Notes on a nanobody against the reductase QueF

A single histidine stands on a leucine-lined helix of the target and marks the middle of this site. Beside it runs an exposed strand edge, with backbone free to pair with a visiting loop. The target is NADPH-dependent 7-cyano-7-deazaguanine reductase, QueF, from a gammaproteobacterium, an enzyme of the pathway to the modified nucleoside queuosine. The binder is a nanobody, a single antibody domain that reaches its target mainly through three loops, CDR1, CDR2 and CDR3. Both structures and outcomes here are computed, by predicting each complex and judging its interface; nothing is measured.

Target sequence: MDSHPLSLSIEPEEEADVTEELSTSLFRSLCPVTSQPDWATIYIRYKGNKINHKSLLKYLLSYRNHQGFHEECVERIFSDILQRIRIDELFVRANFLRRGGIEINPVRVTPGNSPEIIREIRQ
Starting binder sequence: QVQLVESGGGSVQAGGSLRLSCAASGYTDFLENMGWFRQAPGKEREGVAALTVFSGSTYYADSVKGRFTVSLDNAKNTVYLQMNSLKPEDTALYYCAATDGIVSRRYGVPSYNYWGQGTQVTVSA

Computed backbone of the complex, before any changes:
Amino acid sequence: MDSHPLSLSIEPEEEADVTEELSTSLFRSLCPVTSQPDWATIYIRYKGNKINHKSLLKYLLSYRNHQGFHEECVERIFSDILQRIRIDELFVRANFLRRGGIEINPVRVTPGNSPEIIREIRQ
Amino acid sequence: QVQLVESGGGSVQAGGSLRLSCAASGYTDFLENMGWFRQAPGKEREGVAALTVFSGSTYYADSVKGRFTVSLDNAKNTVYLQMNSLKPEDTALYYCAATDGIVSRRYGVPSYNYWGQGTQVTVSA
Repeated sequence: MDSHPLSLSIEPEEEADVTEELSTSLFRSLCPVTSQPDWATIYIRYKGNKINHKSLLKYLLSYRNHQGFHEECVERIFSDILQRIRIDELFVRANFLRRGGIEINPVRVTPGNSPEIIREIRQ
Repeated sequence: QVQLVESGGGSVQAGGSLRLSCAASGYTDFLENMGWFRQAPGKEREGVAALTVFSGSTYYADSVKGRFTVSLDNAKNTVYLQMNSLKPEDTALYYCAATDGIVSRRYGVPSYNYWGQGTQVTVSA
């Protein structure tokens, strides 16, 4: 079974620049050690060429059988978006469901974004 | 590619109850929010109740808290609005609405992508 995310599905929609705040609670990956599901809410704020939402969702759902640590998933999402879409500013955070009382919320942001923008994103 | 069909509207006397249903069809596996809006003649459409599909979290307008309950049957992709203690001011066309699996927000408010045709609720004094 192919468990690699489908980064090529990420497509722009228009040439016009937008600023969007996007989220989805449908993200799932598998723990590389236990193969148990890791559910998360993904938050994406960006400024740049509008991302086609259907293509982005297809890409994010392709993680369902991907074995990856939480920080690696966020790093890959961040990198894949930057490679596919012309982006001036990008923020990606994942809020994974807790295991053993530990909250893991990896974040990646382009230079110039402040951490304060992160606190305005809602679940 | 998502269709929403409301049912369950009708006429009832004040103090009565109605249950609205909204059946979703098409690419429904990835809907994130579902909810109910209403519009009375000459007024703007307003949110009534909503839920987040995967978490089950619910939201209610102040005017309906304690009287209305929103719920979801995932197996049937159907959202319900149980309306109790109905008042004449609840008279409106009630719409079901849903967001895609990617929720776009403006000032923290979700943009709803899919809308039903509405079902009329009339509450007489």

Residues are numbered sequentially along each chain as shown. In the starting model, binder I102 in CDR3 lies against target L22, T24, H53, L56 and L57. Its neighbors V103 and R105 pair backbone to backbone with target S23 and E21, and the backbone of G101 bonds to T24. In CDR1, F30 rests on L26, L57 and L61, while E32 bonds to T24 and S25. Each trial alters the current lead, which is replaced only when a variant is predicted to be better.

Trial 1 makes the change F30M/R105G. F30 covers target L26, L57 and L61; R105 hydrogen-bonds to S23 as well as pairing with E21 through its backbone. The complex formed by the target and the binder bearing F30M/R105G is likely looser than with the current lead, which stays in place. The model gives no dependable placement for either new residue. Glycine has no side chain to replace arginine's bond to S23, which may contribute, but the two changes cannot be separated.

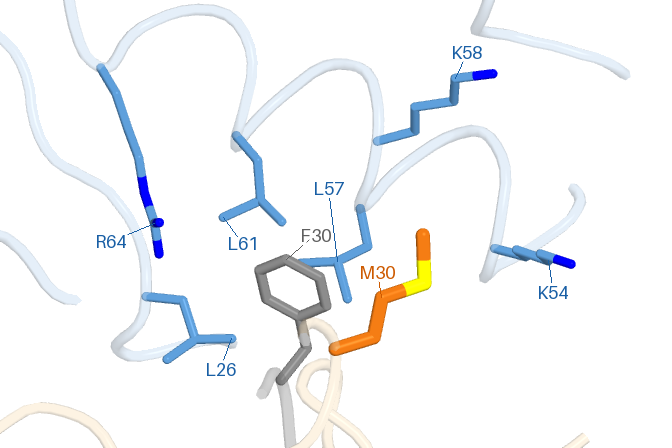
Close-up of F30M, with the old side chain in gray, the new one in orange, and target residues L26, K54, L57, K58, L61 and R64 in blue. The close-ups each come from a single predicted structure, whose polar contacts are dashed; the discussion ignores those that don't recur across predictions.

Trial 2 makes the change F54M/S55R in CDR2. F54 only grazes target L26, and S55 has no lasting contact. Once F54M/S55R is in the sequence, affinity is predicted to be higher, and both changes carry forward. M54 now lies against L26 and W39, while R55 hydrogen-bonds to T41 and rests on L97. The longer, polar arginine probably reaches a strand that serine could not, though the trial does not divide the gain between the two.

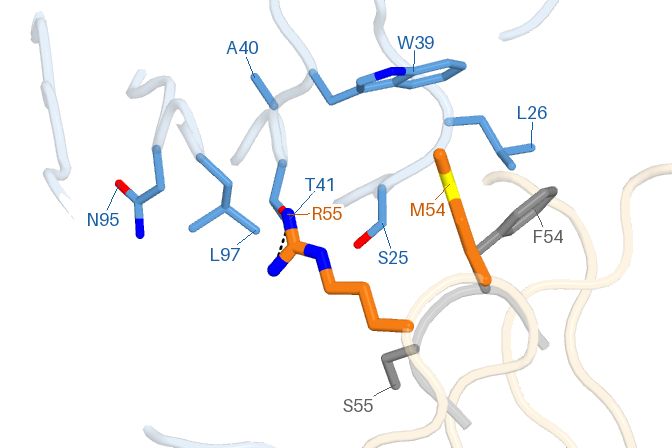
Close-up of F54M and S55R, with target residues S25, L26, W39, A40, T41, N95 and L97.

Trial 3 makes the change G101V in CDR3. G101 has no side chain and touches the target through its backbone bond to T24. Entry — G101V, binder against the target: a predicted regression from the current lead, which is kept. The bond to T24 survives, V101 adds contact with L26 and L57, and S104 gains a hydrogen bond to E20. However, F30 loses L61. The added bulk may crowd the neighboring CDR1 contact.

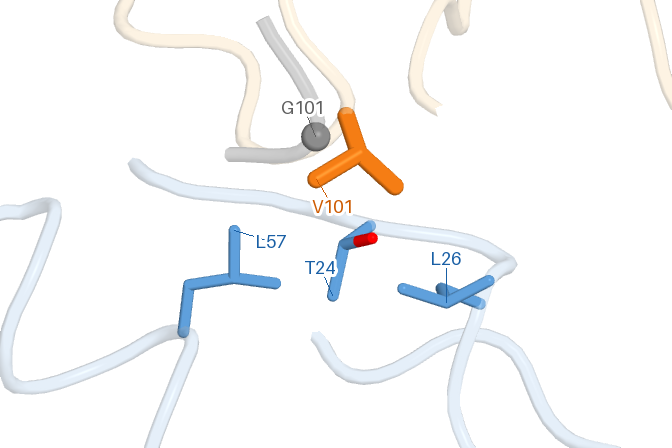
Close-up of G101V, with target residues T24, L26 and L57.

Trial 4 makes the change V103H/Y107N, also in CDR3. V103 pairs backbone to backbone with target S23; Y107 has only a glancing contact with E21. Under V103H/Y107N, the interface with the target is predicted to become much weaker, so the current lead stands. Neither new residue can be placed with confidence. Histidine is larger and more polar than valine, which may disturb the strand pairing, but the share of each change is unknown.

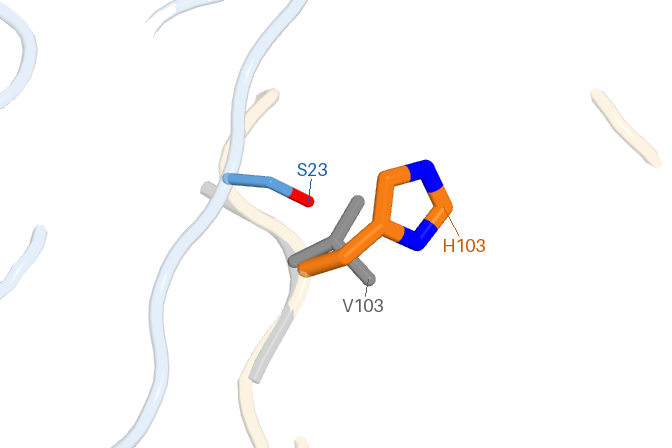
Close-up of V103H, with target residue S23.

Trial 5 makes the change R55S/Y112R. R55 is the CDR2 arginine that bonds to target T41 and touches L97; Y112, in CDR3, has no lasting contact. The complex formed by the target and the binder bearing R55S/Y112R is likely much looser than with the current lead, which remains. The predicted arrangement is too uncertain to read new contacts from. Serine is too short to replace arginine's reach, a plausible part of the loss, though Y112R may also matter.

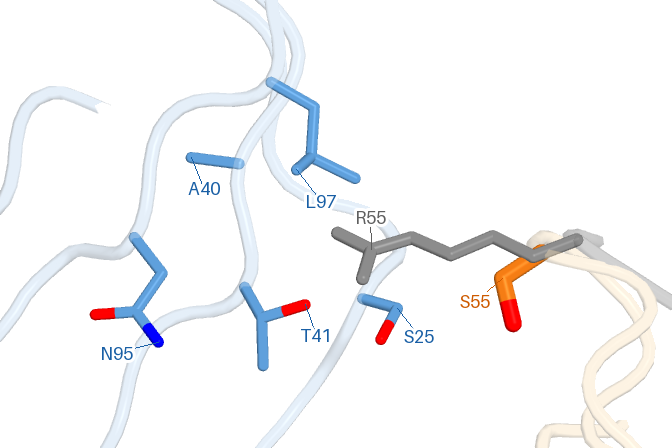
Close-up of R55S, laid onto the earlier design's pose, with target residues S25, A40, T41, N95 and L97.

Trial 6 makes the change E32D/S104V. E32, in CDR1, touches target T24 and S25 and hydrogen-bonds to both, including the backbone of S25. S104, in CDR3, lightly brushes E20, E21, L22 and H53. Once E32D/S104V is in the sequence, affinity is predicted to be much higher, and both changes carry forward. D32 keeps its contact with T24 and S25 and the bond to the S25 backbone, but not the other bonds. V104 settles on L22, a greasy match that may help. Elsewhere, T52 meets S25, and R55 gains contact with A40 and a bond to the backbone of N95. Which change brings the benefit is not resolved.

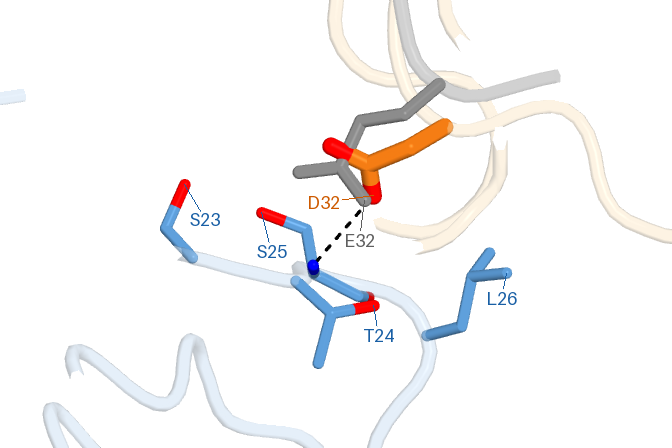
Close-up of E32D, with target residues S23, T24, S25 and L26.

Trial 7 makes the change V104R. V104 rests on target L22. Entry — V104R, binder against the target: a predicted regression from the current lead, which keeps its valine. R104 leaves L22 for H53 and brings its positive charge close to that of K50. Losing a greasy contact while placing like charges near each other is a likely reason.

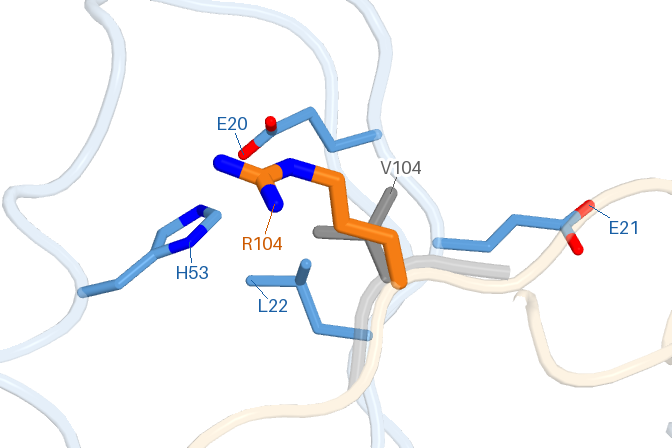
Close-up of V104R, with target residues E20, E21, L22 and H53.

Trial 8 makes the change F30Y/R105Y. In the current lead F30 rests on target L61, while R105 touches E21 and S23, bonds to S23, and pairs with E21 through its backbone. Under F30Y/R105Y, the interface with the target is predicted to become weaker, and neither change is kept. Y30 touches L26 and L61. Y105 keeps the backbone pairing and lies against E21, L22 and S23, but the hydrogen bond to S23 is gone. That lost bond may outweigh the added contact, although the trial does not isolate it.

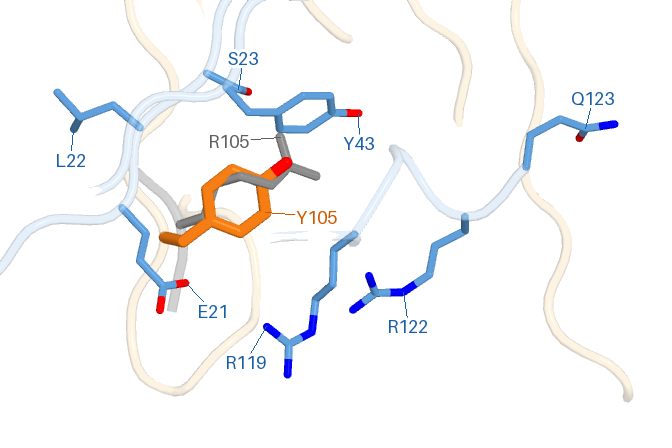
Close-up of R105Y, with target residues E21, L22, S23, Y43, R119, R122 and Q123.

Trial 9 makes the change L31Y/I102M. L31, in CDR1, makes slight contact with target L26; I102 fills the space among L22, T24, H53, L56 and L57. The complex formed by the target and the binder bearing L31Y/I102M is likely much looser than with the current lead, which is retained. No trustworthy position emerges for either residue. Methionine is greasy like isoleucine but more flexible, so it may fill the pocket less well; L31Y could equally contribute.

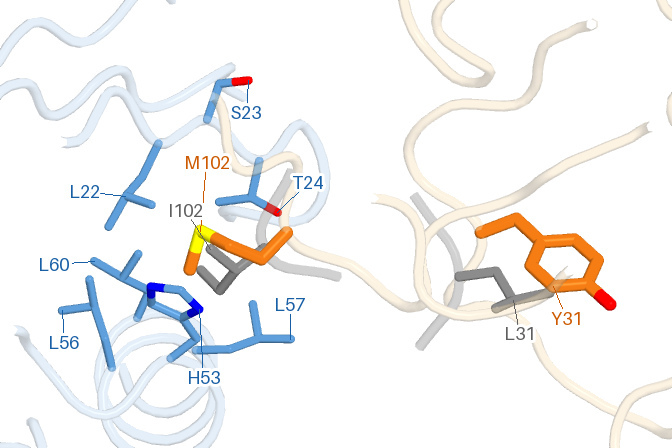
Close-up of I102M and L31Y, with target residues L22, S23, T24, H53, L56, L57 and L60.

Trial 10 makes the change R105K, leaving all else alone. R105 bonds to target S23, touches E21 and S23, and pairs with E21 through its backbone. Once R105K is in the sequence, affinity is predicted to be much lower, so arginine stays. K105 keeps the backbone pairing and its contact with E21, but loses S23. The whole pose shifts, and R55 lets go of A40. Lysine carries the same positive charge, so charge alone does not appear to be enough here.

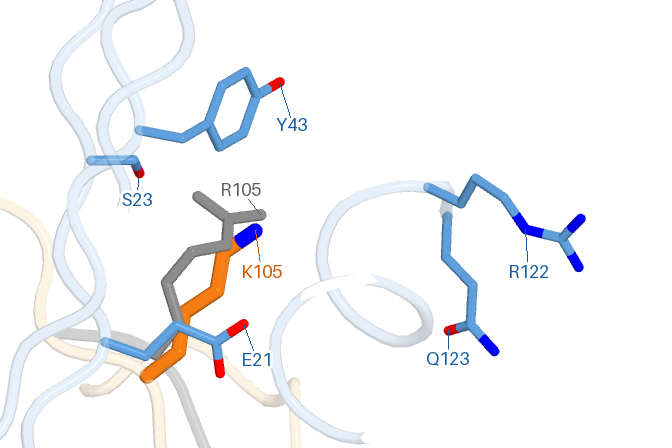
Close-up of R105K, with target residues E21, S23, Y43, R122 and Q123.

Trial 11 makes the change G101L/I102L. G101 offers its backbone to target T24, and I102 sits against L22, T24, H53, L56 and L57. Entry — G101L/I102L, binder against the target: a large predicted regression from the current lead, which is unchanged. The model does not settle on a reliable pose. Leucine puts bulk where glycine had none, a possible cause, but I102L changes the neighboring contact at the same time.

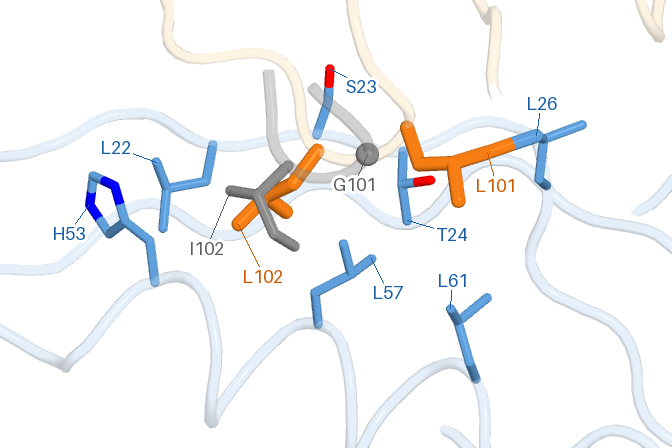
Close-up of I102L and G101L, with target residues L22, S23, T24, L26, H53, L57 and L61.

Trial 12 makes the change Y59K. Y59, at the CDR2 end of the site, lies against target Q123. Under Y59K, the interface with the target is predicted to become stronger, and lysine carries forward. Yet K59 has no lasting contact with the target, and the old touch on Q123 disappears. The contacts do not explain the gain.

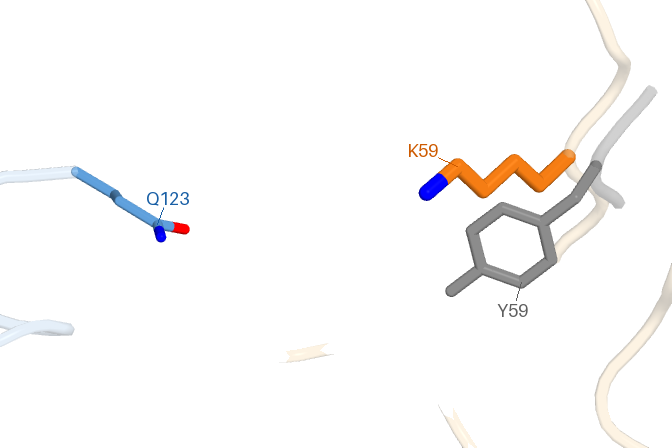
Close-up of Y59K, with target residue Q123.

Trial 13 makes the change R55N/R105G. R55 now touches target S25, W39 and A40 and hydrogen-bonds to T41 and to N95, both its side chain and its backbone. R105 bonds to S23 and pairs with E21. The complex formed by the target and the binder bearing R55N/R105G is likely much looser than with the current lead, which holds. The new residues have no dependable placement. Both replacements are much smaller than arginine, so lost reach is a reasonable inference, without a verdict on either alone.

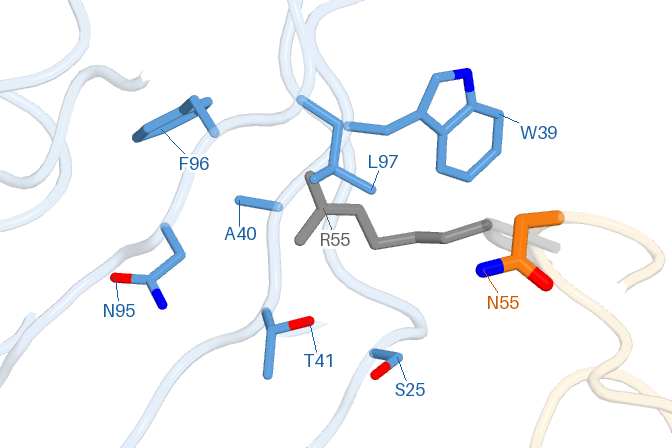
Close-up of R55N, with target residues S25, W39, A40, T41, N95, F96 and L97.

Trial 14 makes the change I102L on its own. I102 touches target L22, T24, H53, L56 and L57. Once I102L is in the sequence, affinity is predicted to be much lower, and isoleucine stays. L102 keeps every one of those contacts except L57, and D32 even gains a hydrogen bond to T24. Leucine matches isoleucine in size and greasiness, so the difference probably lies in side-chain shape.

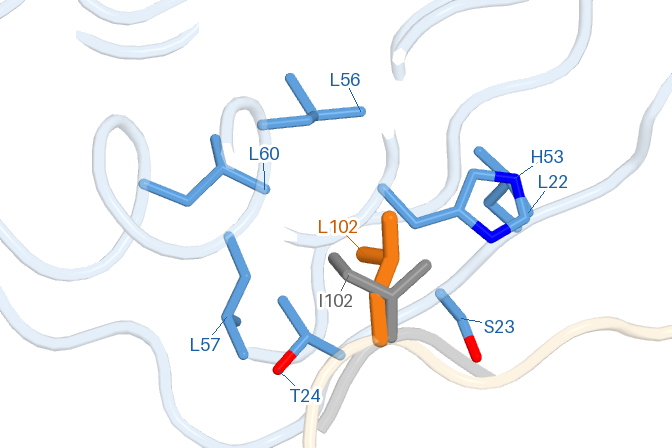
Close-up of I102L, with target residues L22, S23, T24, H53, L56, L57 and L60.

Trial 15 makes the change G101Q. G101 holds target T24 by a backbone bond. Entry — G101Q, binder against the target: a large predicted regression from the current lead, which keeps glycine. Q101 preserves that bond and adds contact with L26 and L57. In exchange, F30 loses L61, I102 loses L56, and R105 loses its contact with S23. A bulky side chain here seems to cost more around it than it gains.

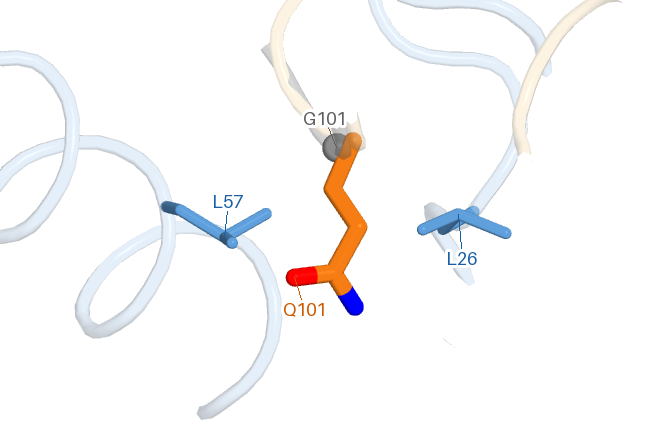
Close-up of G101Q, with target residues L26 and L57.

Trial 16 makes the change T52V/I102T. T52, in CDR2, touches target S25; I102 occupies its place against L22, T24, H53, L56 and L57. Under T52V/I102T, the interface with the target is predicted to become much weaker, so neither change is adopted. The pose is not reliable enough to assign new contacts. Threonine is smaller and more polar than isoleucine, a poor match for leucines, though T52V may share the blame.

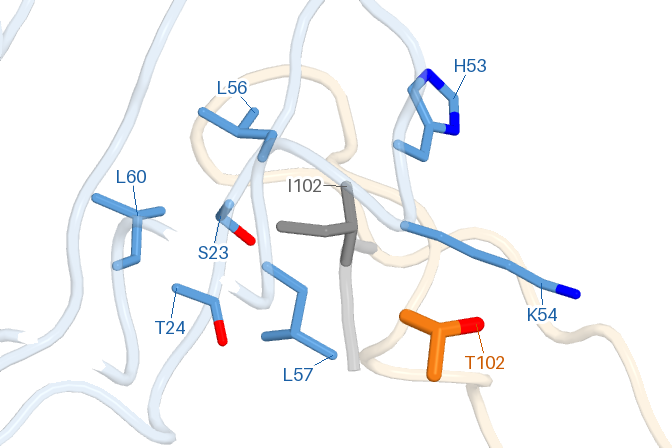
Close-up of I102T, laid onto the earlier design's pose, with target residues S23, T24, H53, K54, L56, L57 and L60.

Trial 17 makes the change G101P/I102M. G101 bonds to target T24 through its backbone, and I102 touches L22, T24, H53, L56 and L57. The complex formed by the target and the binder bearing G101P/I102M is likely much looser than with the current lead, which again stands. Neither residue is placed with confidence. Proline is far more rigid than glycine and may not suit this turn of the loop, but the effect of I102M is mixed in.

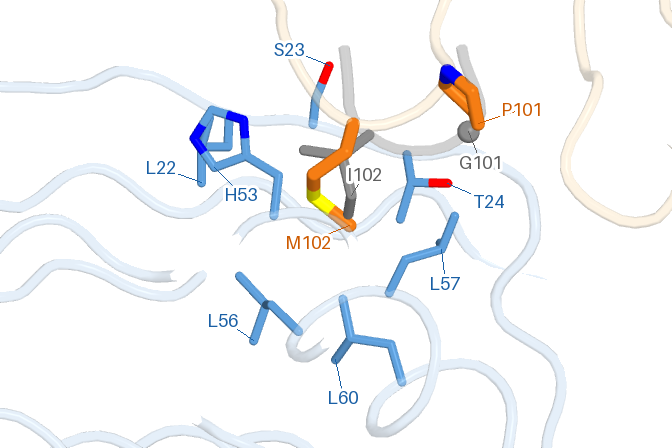
Close-up of I102M and G101P, with target residues L22, S23, T24, H53, L56, L57 and L60.

The best design is therefore the lead from trial 12. It carries F54M, S55R, E32D, S104V and Y59K, and is predicted to be far better than the start.

Final binder sequence: QVQLVESGGGSVQAGGSLRLSCAASGYTDFLDNMGWFRQAPGKEREGVAALTVMRGSTKYADSVKGRFTVSLDNAKNTVYLQMNSLKPEDTALYYCAATDGIVVRRYGVPSYNYWGQGTQVTVSA

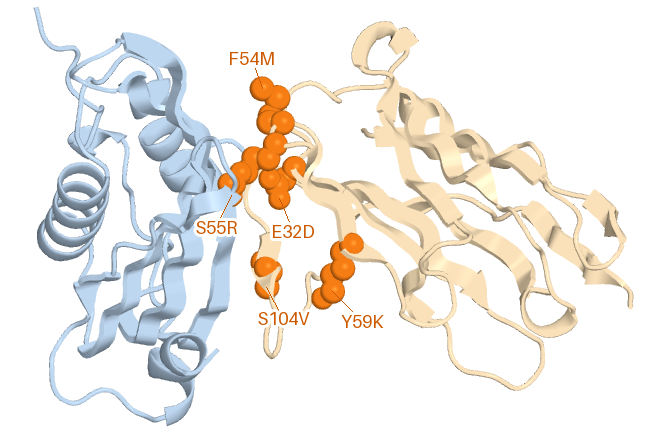
The whole final complex, with the target in pale blue, the binder in pale orange, and the side chains that differ from the start as orange spheres.

The predictions favor a binder whose CDR3 pairs with the target's strand at E21 and S23 while a greasy side chain sits among L22, H53, L56 and L57. At 102 that side chain is isoleucine: leucine alone is predicted to be much worse, and methionine and threonine fare badly in company with other changes. Position 101 favors glycine. Valine and glutamine each weaken the modelled interface alone despite adding contacts, and leucine and proline do no better in paired trials.

Position 105 favors arginine, which combines backbone pairing with a bond to S23; lysine alone is a large predicted loss, and glycine and tyrosine also lose in combination. Position 104 favors valine over arginine, since it faces L22 and lies near the positive K50. In CDR2, a long arginine at 55 reaches T41 and N95, and its shorter replacements lose, though always beside another change. M54 and D32 belong to winning pairs, so their own worth is unsettled, as is that of F30, changed only together with R105. Lysine at 59 is favored for reasons the contacts do not show. What to avoid, then, is bulk at 101, positive charge at 104, and any trade of I102 or R105 for a merely similar residue.